Q: The target is the D-alanyl carrier protein from Lachnospiraceae, possibly just one domain of it: MKEDILEILAELCEDEVVKEEEDVELFESGLLDSMAYLELLMEIETRLGITISPSEVSKDDINTPAKFVEFVMNKA

The starting nanobody, numbered sequentially along its chain, is: QVKLQESGGGLVQPGESLTLSCAVSVRLTDYMAFGWYRQAPGKQREMVASILTPDLTNYLDSVKGRFTVSRDNTKNTVKLQMNSLKPEDTAIYYCNAGIVSGGRRSSYWGQGTQVTVSS

Backbone model:
Amino acid sequence: MKEDILEILAELCEDEVVKEEEDVELFESGLLDSMAYLELLMEIETRLGITISPSEVSKDDINTPAKFVEFVMNKA
Amino acid sequence: QVKLQESGGGLVQPGESLTLSCAVSVRLTDYMAFGWYRQAPGKQREMVASILTPDLTNYLDSVKGRFTVSRDNTKNTVKLQMNSLKPEDTAIYYCNAGIVSGGRRSSYWGQGTQVTVSS
Repeated sequence: MKEDILEILAELCEDEVVKEEEDVELFESGLLDSMAYLELLMEIETRLGITISPSEVSKDDINTPAKFVEFVMNKA
Repeated sequence: QVKLQESGGGLVQPGESLTLSCAVSVRLTDYMAFGWYRQAPGKQREMVASILTPDLTNYLDSVKGRFTVSRDNTKNTVKLQMNSLKPEDTAIYYCNAGIVSGGRRSSYWGQGTQVTVSS
């Protein structure tokens, strides 16, 4: 589960750093923007069967790889 | 189809402010992400700001603290407040919408509005 989430995240960020640097800030660094994040949520649903609506998240709860993985796993 | 129309560009002096508006032809939903991009002559188009929710925004480093993106669902508009403008902000500014509906992803662009900051 965690590995799959990180793989999808790396694909949308187009950078493997998110697998290596669990505390890298995803939005301020430019690794994700709003459209890529929307696509990320759709890929999580498609590939892992976990539904997350855009309006149910706070930026502070998902703005690093570690936080995003935890959020998705708690929704599982 | 979704249509985007930018307005609010113009000629200003350094240090002045402009507010860009992007009129969206459909009601705004939570599954729509918006962005402002700019392109100066001889340069590649670059993202300036993006917004999904009021809490989920992104900015180009050189505009952080000066530009603010917002969306107004009641007026079906997206805005870019540009403060402390500099000559290097001179460009055509484009509104972009990314929309996901029924598992389908769509992207739409406006025609652009010129912002010129005198040197």

A: All structures and binding effects here are computed predictions, not laboratory measurements.

Q: How does the binder's L56V variant, in CDR2, rank against the starting design?

A: Level with it in predicted binding. Like leucine, valine rests against target F27 and Y37 and hydrogen-bonds to target S34 through its backbone. It no longer reaches target K59, apparently at little cost. L56 stays.

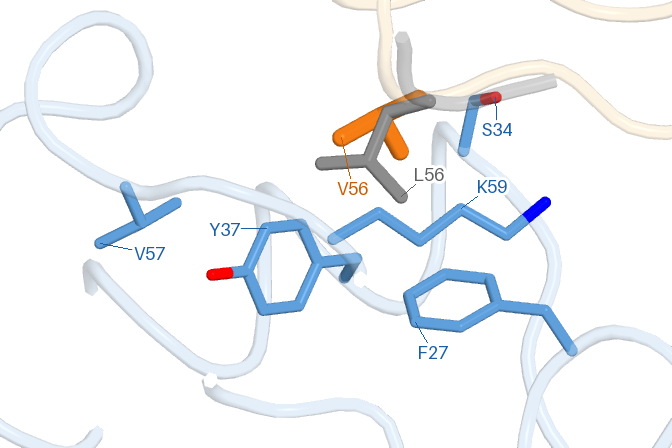
L56V near target F27, S34, Y37 and K59, with the old side chain gray, the new one orange and target residues blue. Only one of the repeated predictions is pictured each time, with dashes for its possible hydrogen bonds; the text counts only contacts that most of the models share.

Q: Is binding enhanced by Y31F, in CDR1?

A: No, predicted binding is essentially unaltered. Phenylalanine keeps tyrosine's contacts with target M42 and P54 and adds L38 and S53. The hydroxyl seems dispensable on this largely nonpolar patch, but removing it brings no advantage, so Y31 stays.

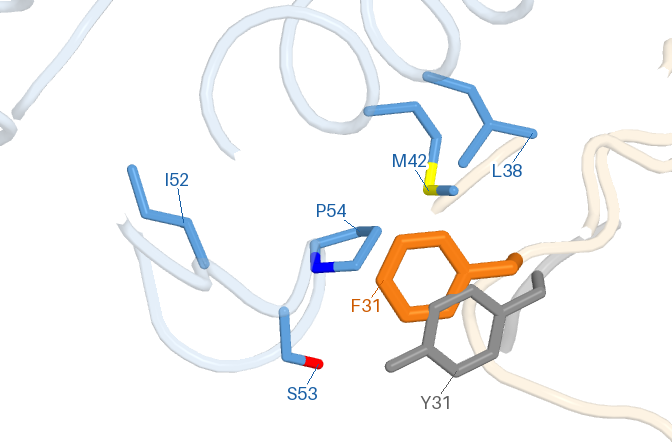
Y31F beside target L38, M42, S53 and P54.

Q: How do I51L and L52Y together alter recognition of the target?

A: Predicted recognition worsens sharply. Both original CDR2 residues hydrogen-bond to target S34 through their backbones, and L52 also nestles against target Y37 and P54. The variant cannot be placed reliably on the target. Tyrosine may be too bulky here, but either swap could be responsible, and both are dropped.

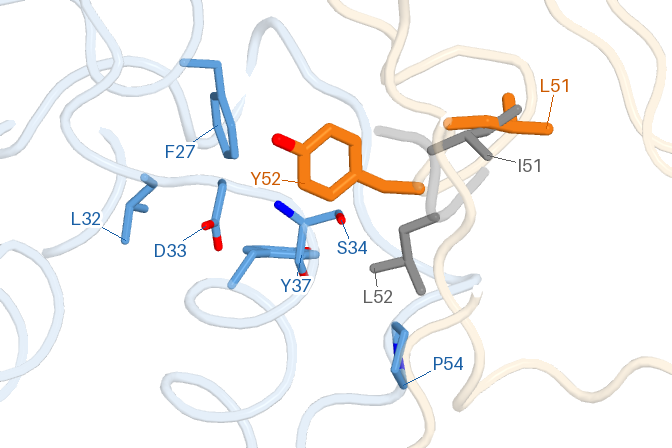
I51L and L52Y near target S34, Y37 and P54.

Q: Before I order S50T, does it hurt binding?

A: No, it is predicted to be neutral. The CDR2 serine hydrogen-bonds to target S34, whereas threonine only grazes it, suggesting that this bond contributes little. S50 stays.

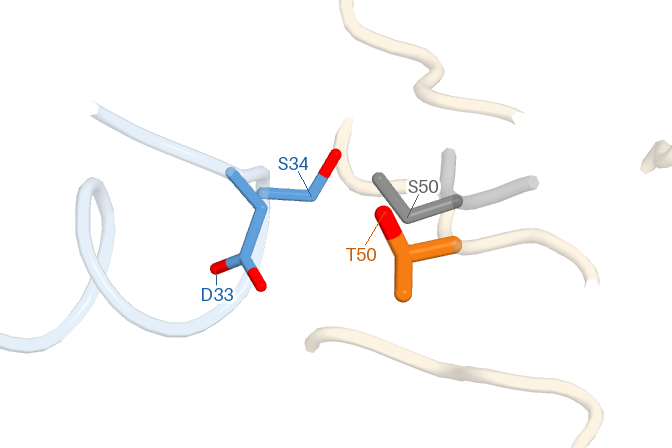
S50T beside target D33 and S34.

Q: Help me understand the effect of D55S on recognition.

A: Modelled recognition looks essentially the same. This CDR2 aspartate hydrogen-bonds to target S58 and the backbone of target K59. Serine keeps only the backbone bond, so neither the charge nor the other bond appears important. D55 stays.

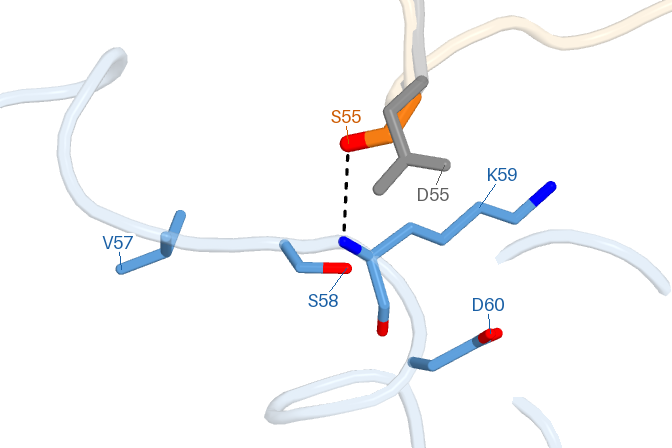
D55S beside target S58 and K59.

Q: Where does D30S rank against the running best?

A: Level with it in the predictions. In CDR1, aspartate's hydrogen bond to target S55 gives way to glancing contact with target L38, P54 and S55. Exposed hydrogen bonds compete with water, which may explain the small consequence. D30 stays.

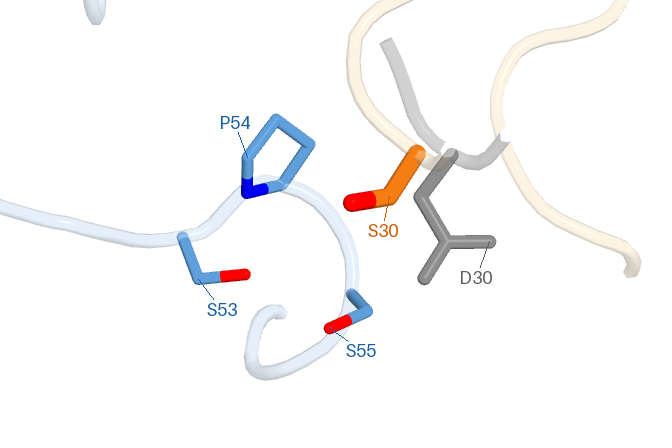
D30S near target S53, P54 and S55.

Q: Is binding enhanced by Y31W with D55W?

A: Yes, predicted binding is enhanced. W31 keeps tyrosine's contacts with target M42 and P54 and extends to L38 and L41. W55 replaces aspartate's hydrogen bonds with one to the target's V57 backbone, and lies against target F27, Y37, S58 and K59. Both large rings plausibly bury more nonpolar surface, though their shares cannot be separated here. This variant becomes the running best.

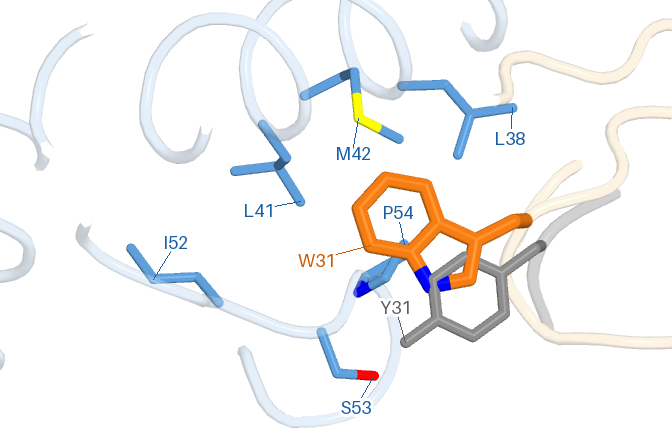
Y31W among target L38, L41, M42 and P54.

Q: How does N58D alter recognition?

A: Predicted recognition is unchanged. In this design, either CDR2 residue merely brushes target D33 and S34, perhaps too loosely for the added charge to matter. N58 stays.

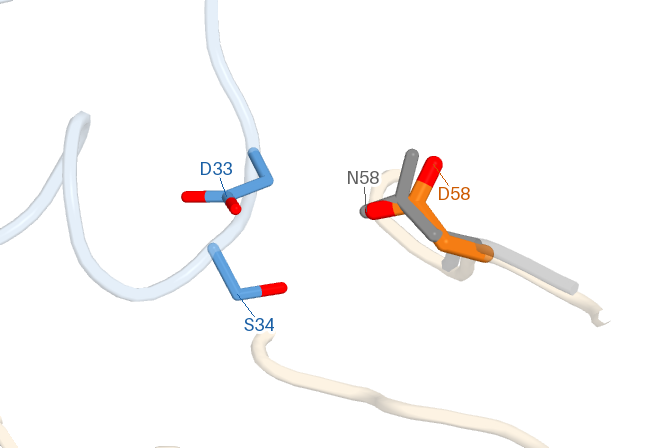
N58D beside target D33 and S34.

Q: Would I99N with V100D, both in CDR3, hurt binding?

A: Yes, predicted binding suffers. I99 only skims target M35, and its replacement meets target L38. V100, however, sits against target L38 and M42, while aspartate finds no lasting contact. A charge probably suits that greasy surface poorly, although the swaps are not tested separately. Neither is kept.

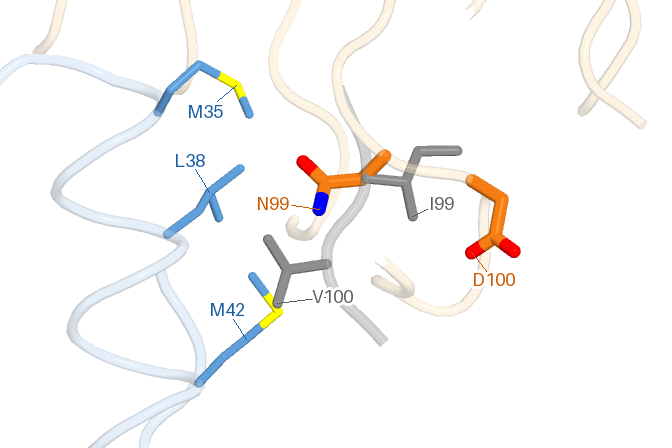
I99N and V100D near target M35, L38 and M42, with the old binder laid onto the new pose.

Q: What does N96Y do to recognition?

A: Modelled recognition improves. Asparagine at this CDR3 position has no consistent contact, while tyrosine reaches target M35, whose flexible, sulfur-containing side chain suits aromatic rings. Elsewhere, binder N58 gains a hydrogen bond to target S34, and binder W31 trades target M42 for S53. Y96 joins both tryptophans in the running best.

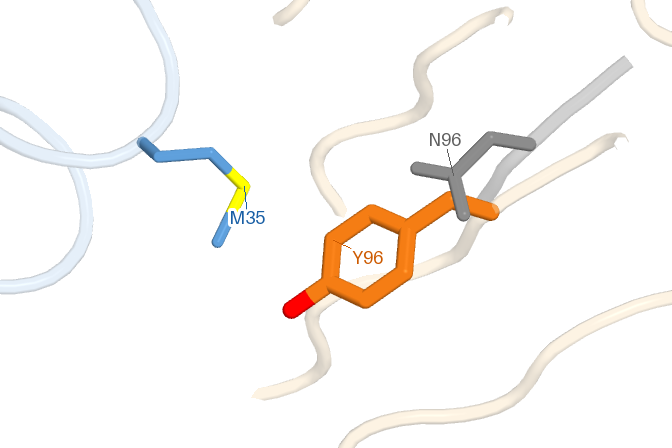
N96Y beside target M35.

Q: How does W31L rank against the running best?

A: Far below it in predicted binding. Tryptophan spans target L38, L41, I52, S53 and P54, and with leucine no dependable binding pose emerges. Being hydrophobic is apparently insufficient, and the patch seems to need a broad side chain. W31 stays.

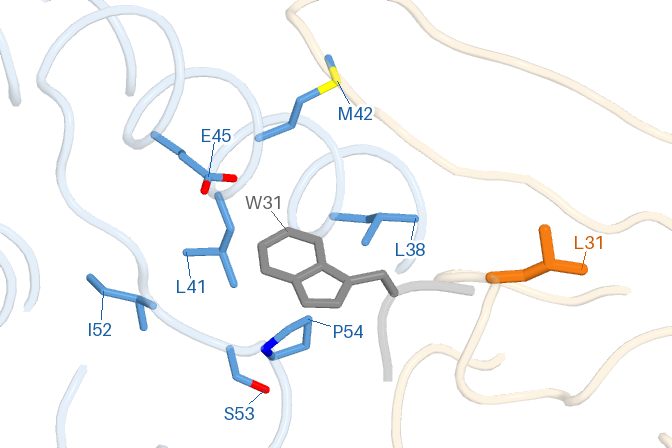
W31L near target L38, L41, I52 and P54, with the variant laid onto the earlier design's pose.

Q: Is binding enhanced by W31Y with W55D?

A: No, predicted binding is greatly diminished. Y31 touches target L38, M42 and P54 but misses L41, I52 and S53. D55 recovers its original hydrogen bonds but abandons target F27 and Y37. Those bonds seem a poor substitute for the tryptophans' coverage, even with Y96 present. Both tryptophans stay.

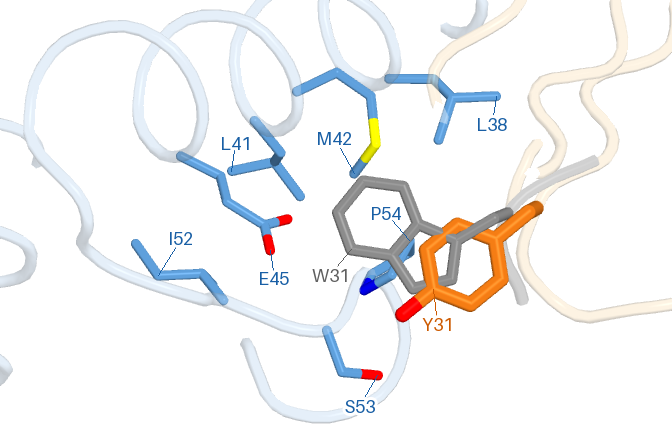
W31Y among target L38, L41, M42, I52 and P54.

Q: How does N58Y alter recognition?

A: Predicted recognition worsens. By now, asparagine lies against target D33 and hydrogen-bonds to target S34, including its backbone. Tyrosine holds no stable contact, and binder L52 loses its backbone bond to S34. This spot seems to favor a compact polar group, so N58 stays.

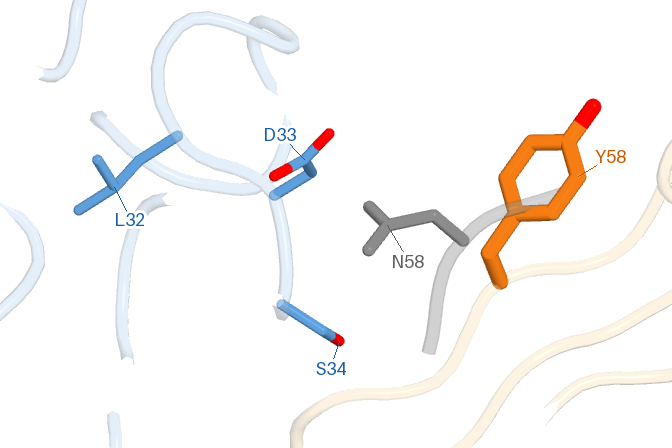
N58Y near target L32, D33 and S34.

Q: Before I order W55D with Y96N, does the pair hurt binding?

A: Yes, predicted binding suffers badly. D55 hydrogen-bonds to target S58 and K59 but leaves target F27 and Y37, while N96 lets go of target M35. W31 alone apparently cannot compensate, though the loss cannot be divided between the swaps. Both are discarded.

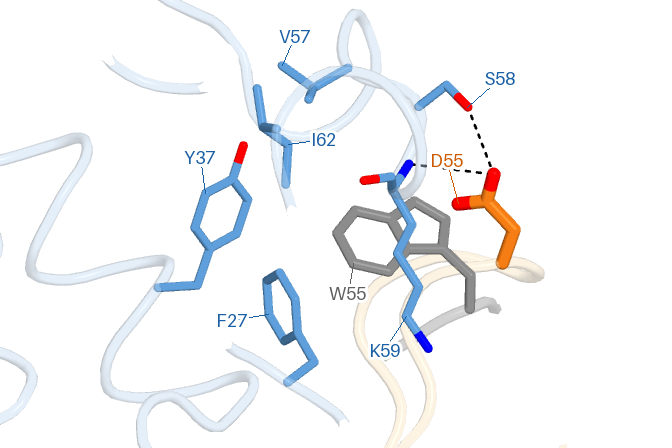
W55D near target F27, Y37, S58 and K59.

Q: Help me understand how W55Y affects recognition.

A: Modelled recognition suffers greatly. Tyrosine only brushes target K59, losing the contacts with target F27, Y37 and S58 and the bond to the V57 backbone. Aromatic character is apparently not enough: tryptophan's fused rings and NH donor probably fit this site specifically. W55 stays.

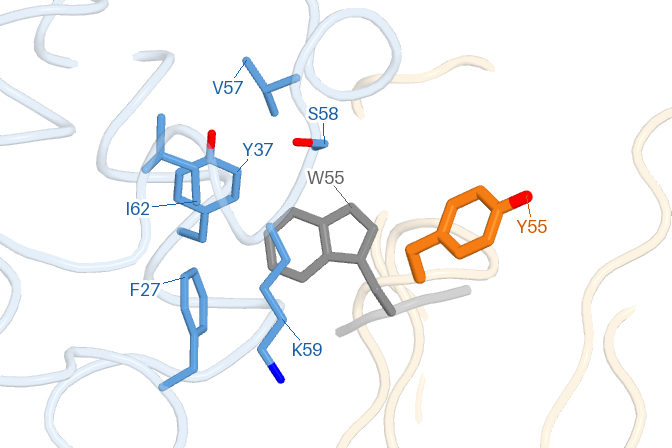
W55Y near target F27, Y37, V57 and K59.

Q: Where does W55V rank against the running best?

A: Far below it in the predictions. Valine also makes only faint contact with target K59. It is nonpolar, but presumably too short to reach target F27 and Y37, and its side chain cannot hydrogen-bond. W55 is retained.

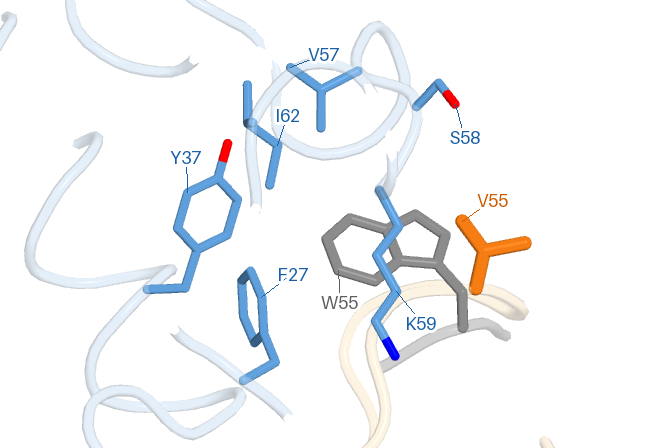
W55V near target F27, Y37, V57 and K59.

Q: Is binding enhanced by N58D with Y96F?

A: No, predicted binding is diminished, and the contacts do not explain why. D58 keeps asparagine's interactions with target D33 and S34, and F96 still meets target M35. Repulsion from target D33 or the missing hydroxyl could matter. N58D was neutral earlier, but position 58 was then hardly engaged, so neither swap can be singled out. Both are dropped.

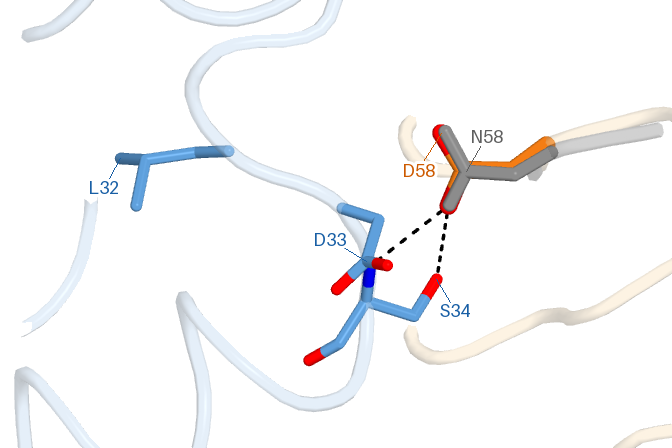
N58D beside target L32, D33 and S34.

Q: How does T53W, in CDR2, alter recognition?

A: Predicted recognition worsens sharply. Threonine lightly touches target P54, whereas tryptophan leans on target S55. Meanwhile binder L52, W55 and L56 lose contact with target P54, Y37 and D33, respectively. The added bulk probably unseats the loop. T53 stays.

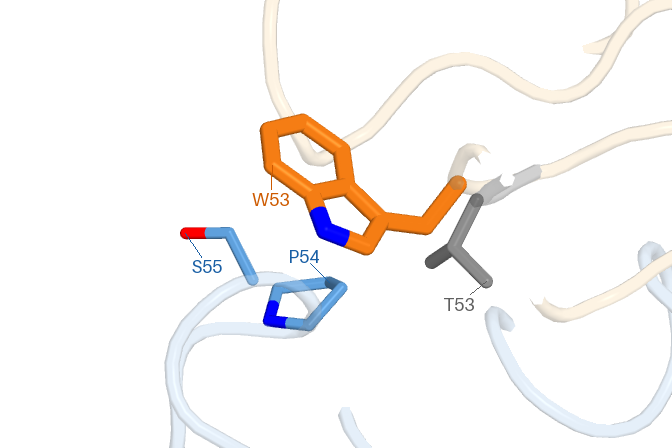
T53W beside target P54 and S55.

Q: Would G98L, in CDR3, hurt binding?

A: No, it is predicted to help greatly. Glycine scarcely meets target M35 and L38, while leucine settles against both and against target E39. The binder's framework M47 also gains contact with target M35. Leucine probably fills a gap over this helix's nonpolar face, and it is kept.

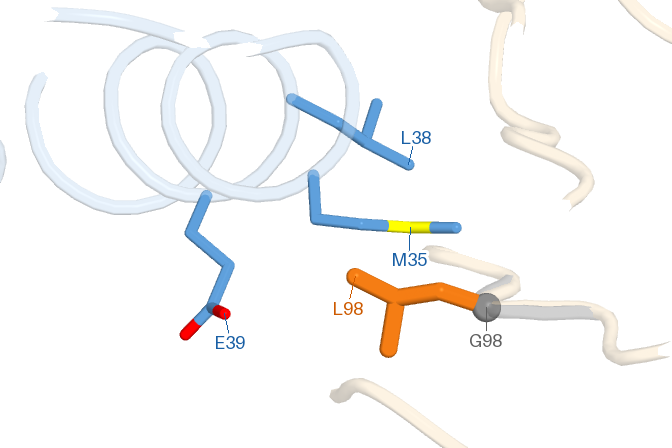
G98L against target M35, L38 and E39.

Q: Which design is best overall?

A: The one carrying Y31W, D55W, N96Y and G98L. It is predicted to bind far better than the start, with a confidently modelled interface: QVKLQESGGGLVQPGESLTLSCAVSVRLTDWMAFGWYRQAPGKQREMVASILTPWLTNYLDSVKGRFTVSRDNTKNTVKLQMNSLKPEDTAIYYCYALIVSGGRRSSYWGQGTQVTVSS

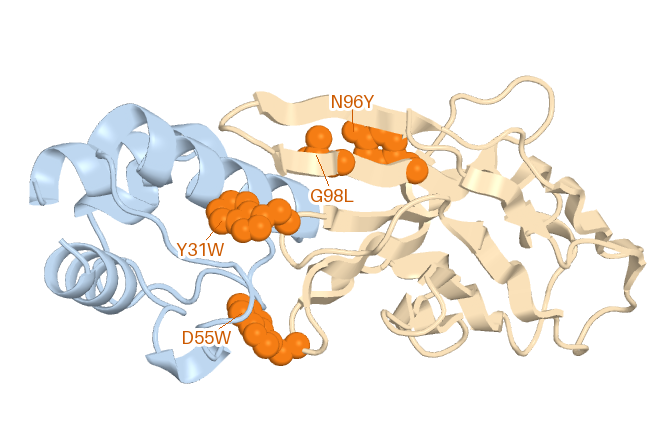
The whole final complex, with the target pale blue, the binder pale orange and side chains that differ from the start as orange spheres.

Q: What does this target want from a binder?

A: The predictions favor broad nonpolar coverage. Binder position 31 does best with tryptophan over target L38, L41, I52 and P54. Position 55 favors tryptophan against target F27, Y37 and K59, with a hydrogen bond to the V57 backbone. Around target M35, L38 and M42, the preferred binder residues are tyrosine at 96, leucine at 98 and probably a nonpolar residue such as valine at 100.

Target S34 supplies a polar anchor, met by the backbones of binder L52 and L56 and by the compact N58. Binder R105 also forms a salt bridge with target E39, though no swap tests it. Conservative swaps at binder positions 30, 50 and 56 appear tolerated, at least in the starting design.

The predictions argue against shrinking either tryptophan or placing large rings at 53 or 58. They also disfavor the pairs I51L with L52Y, I99N with V100D, and N58D with Y96F. Added bulk seems to help only where the target leaves room for it.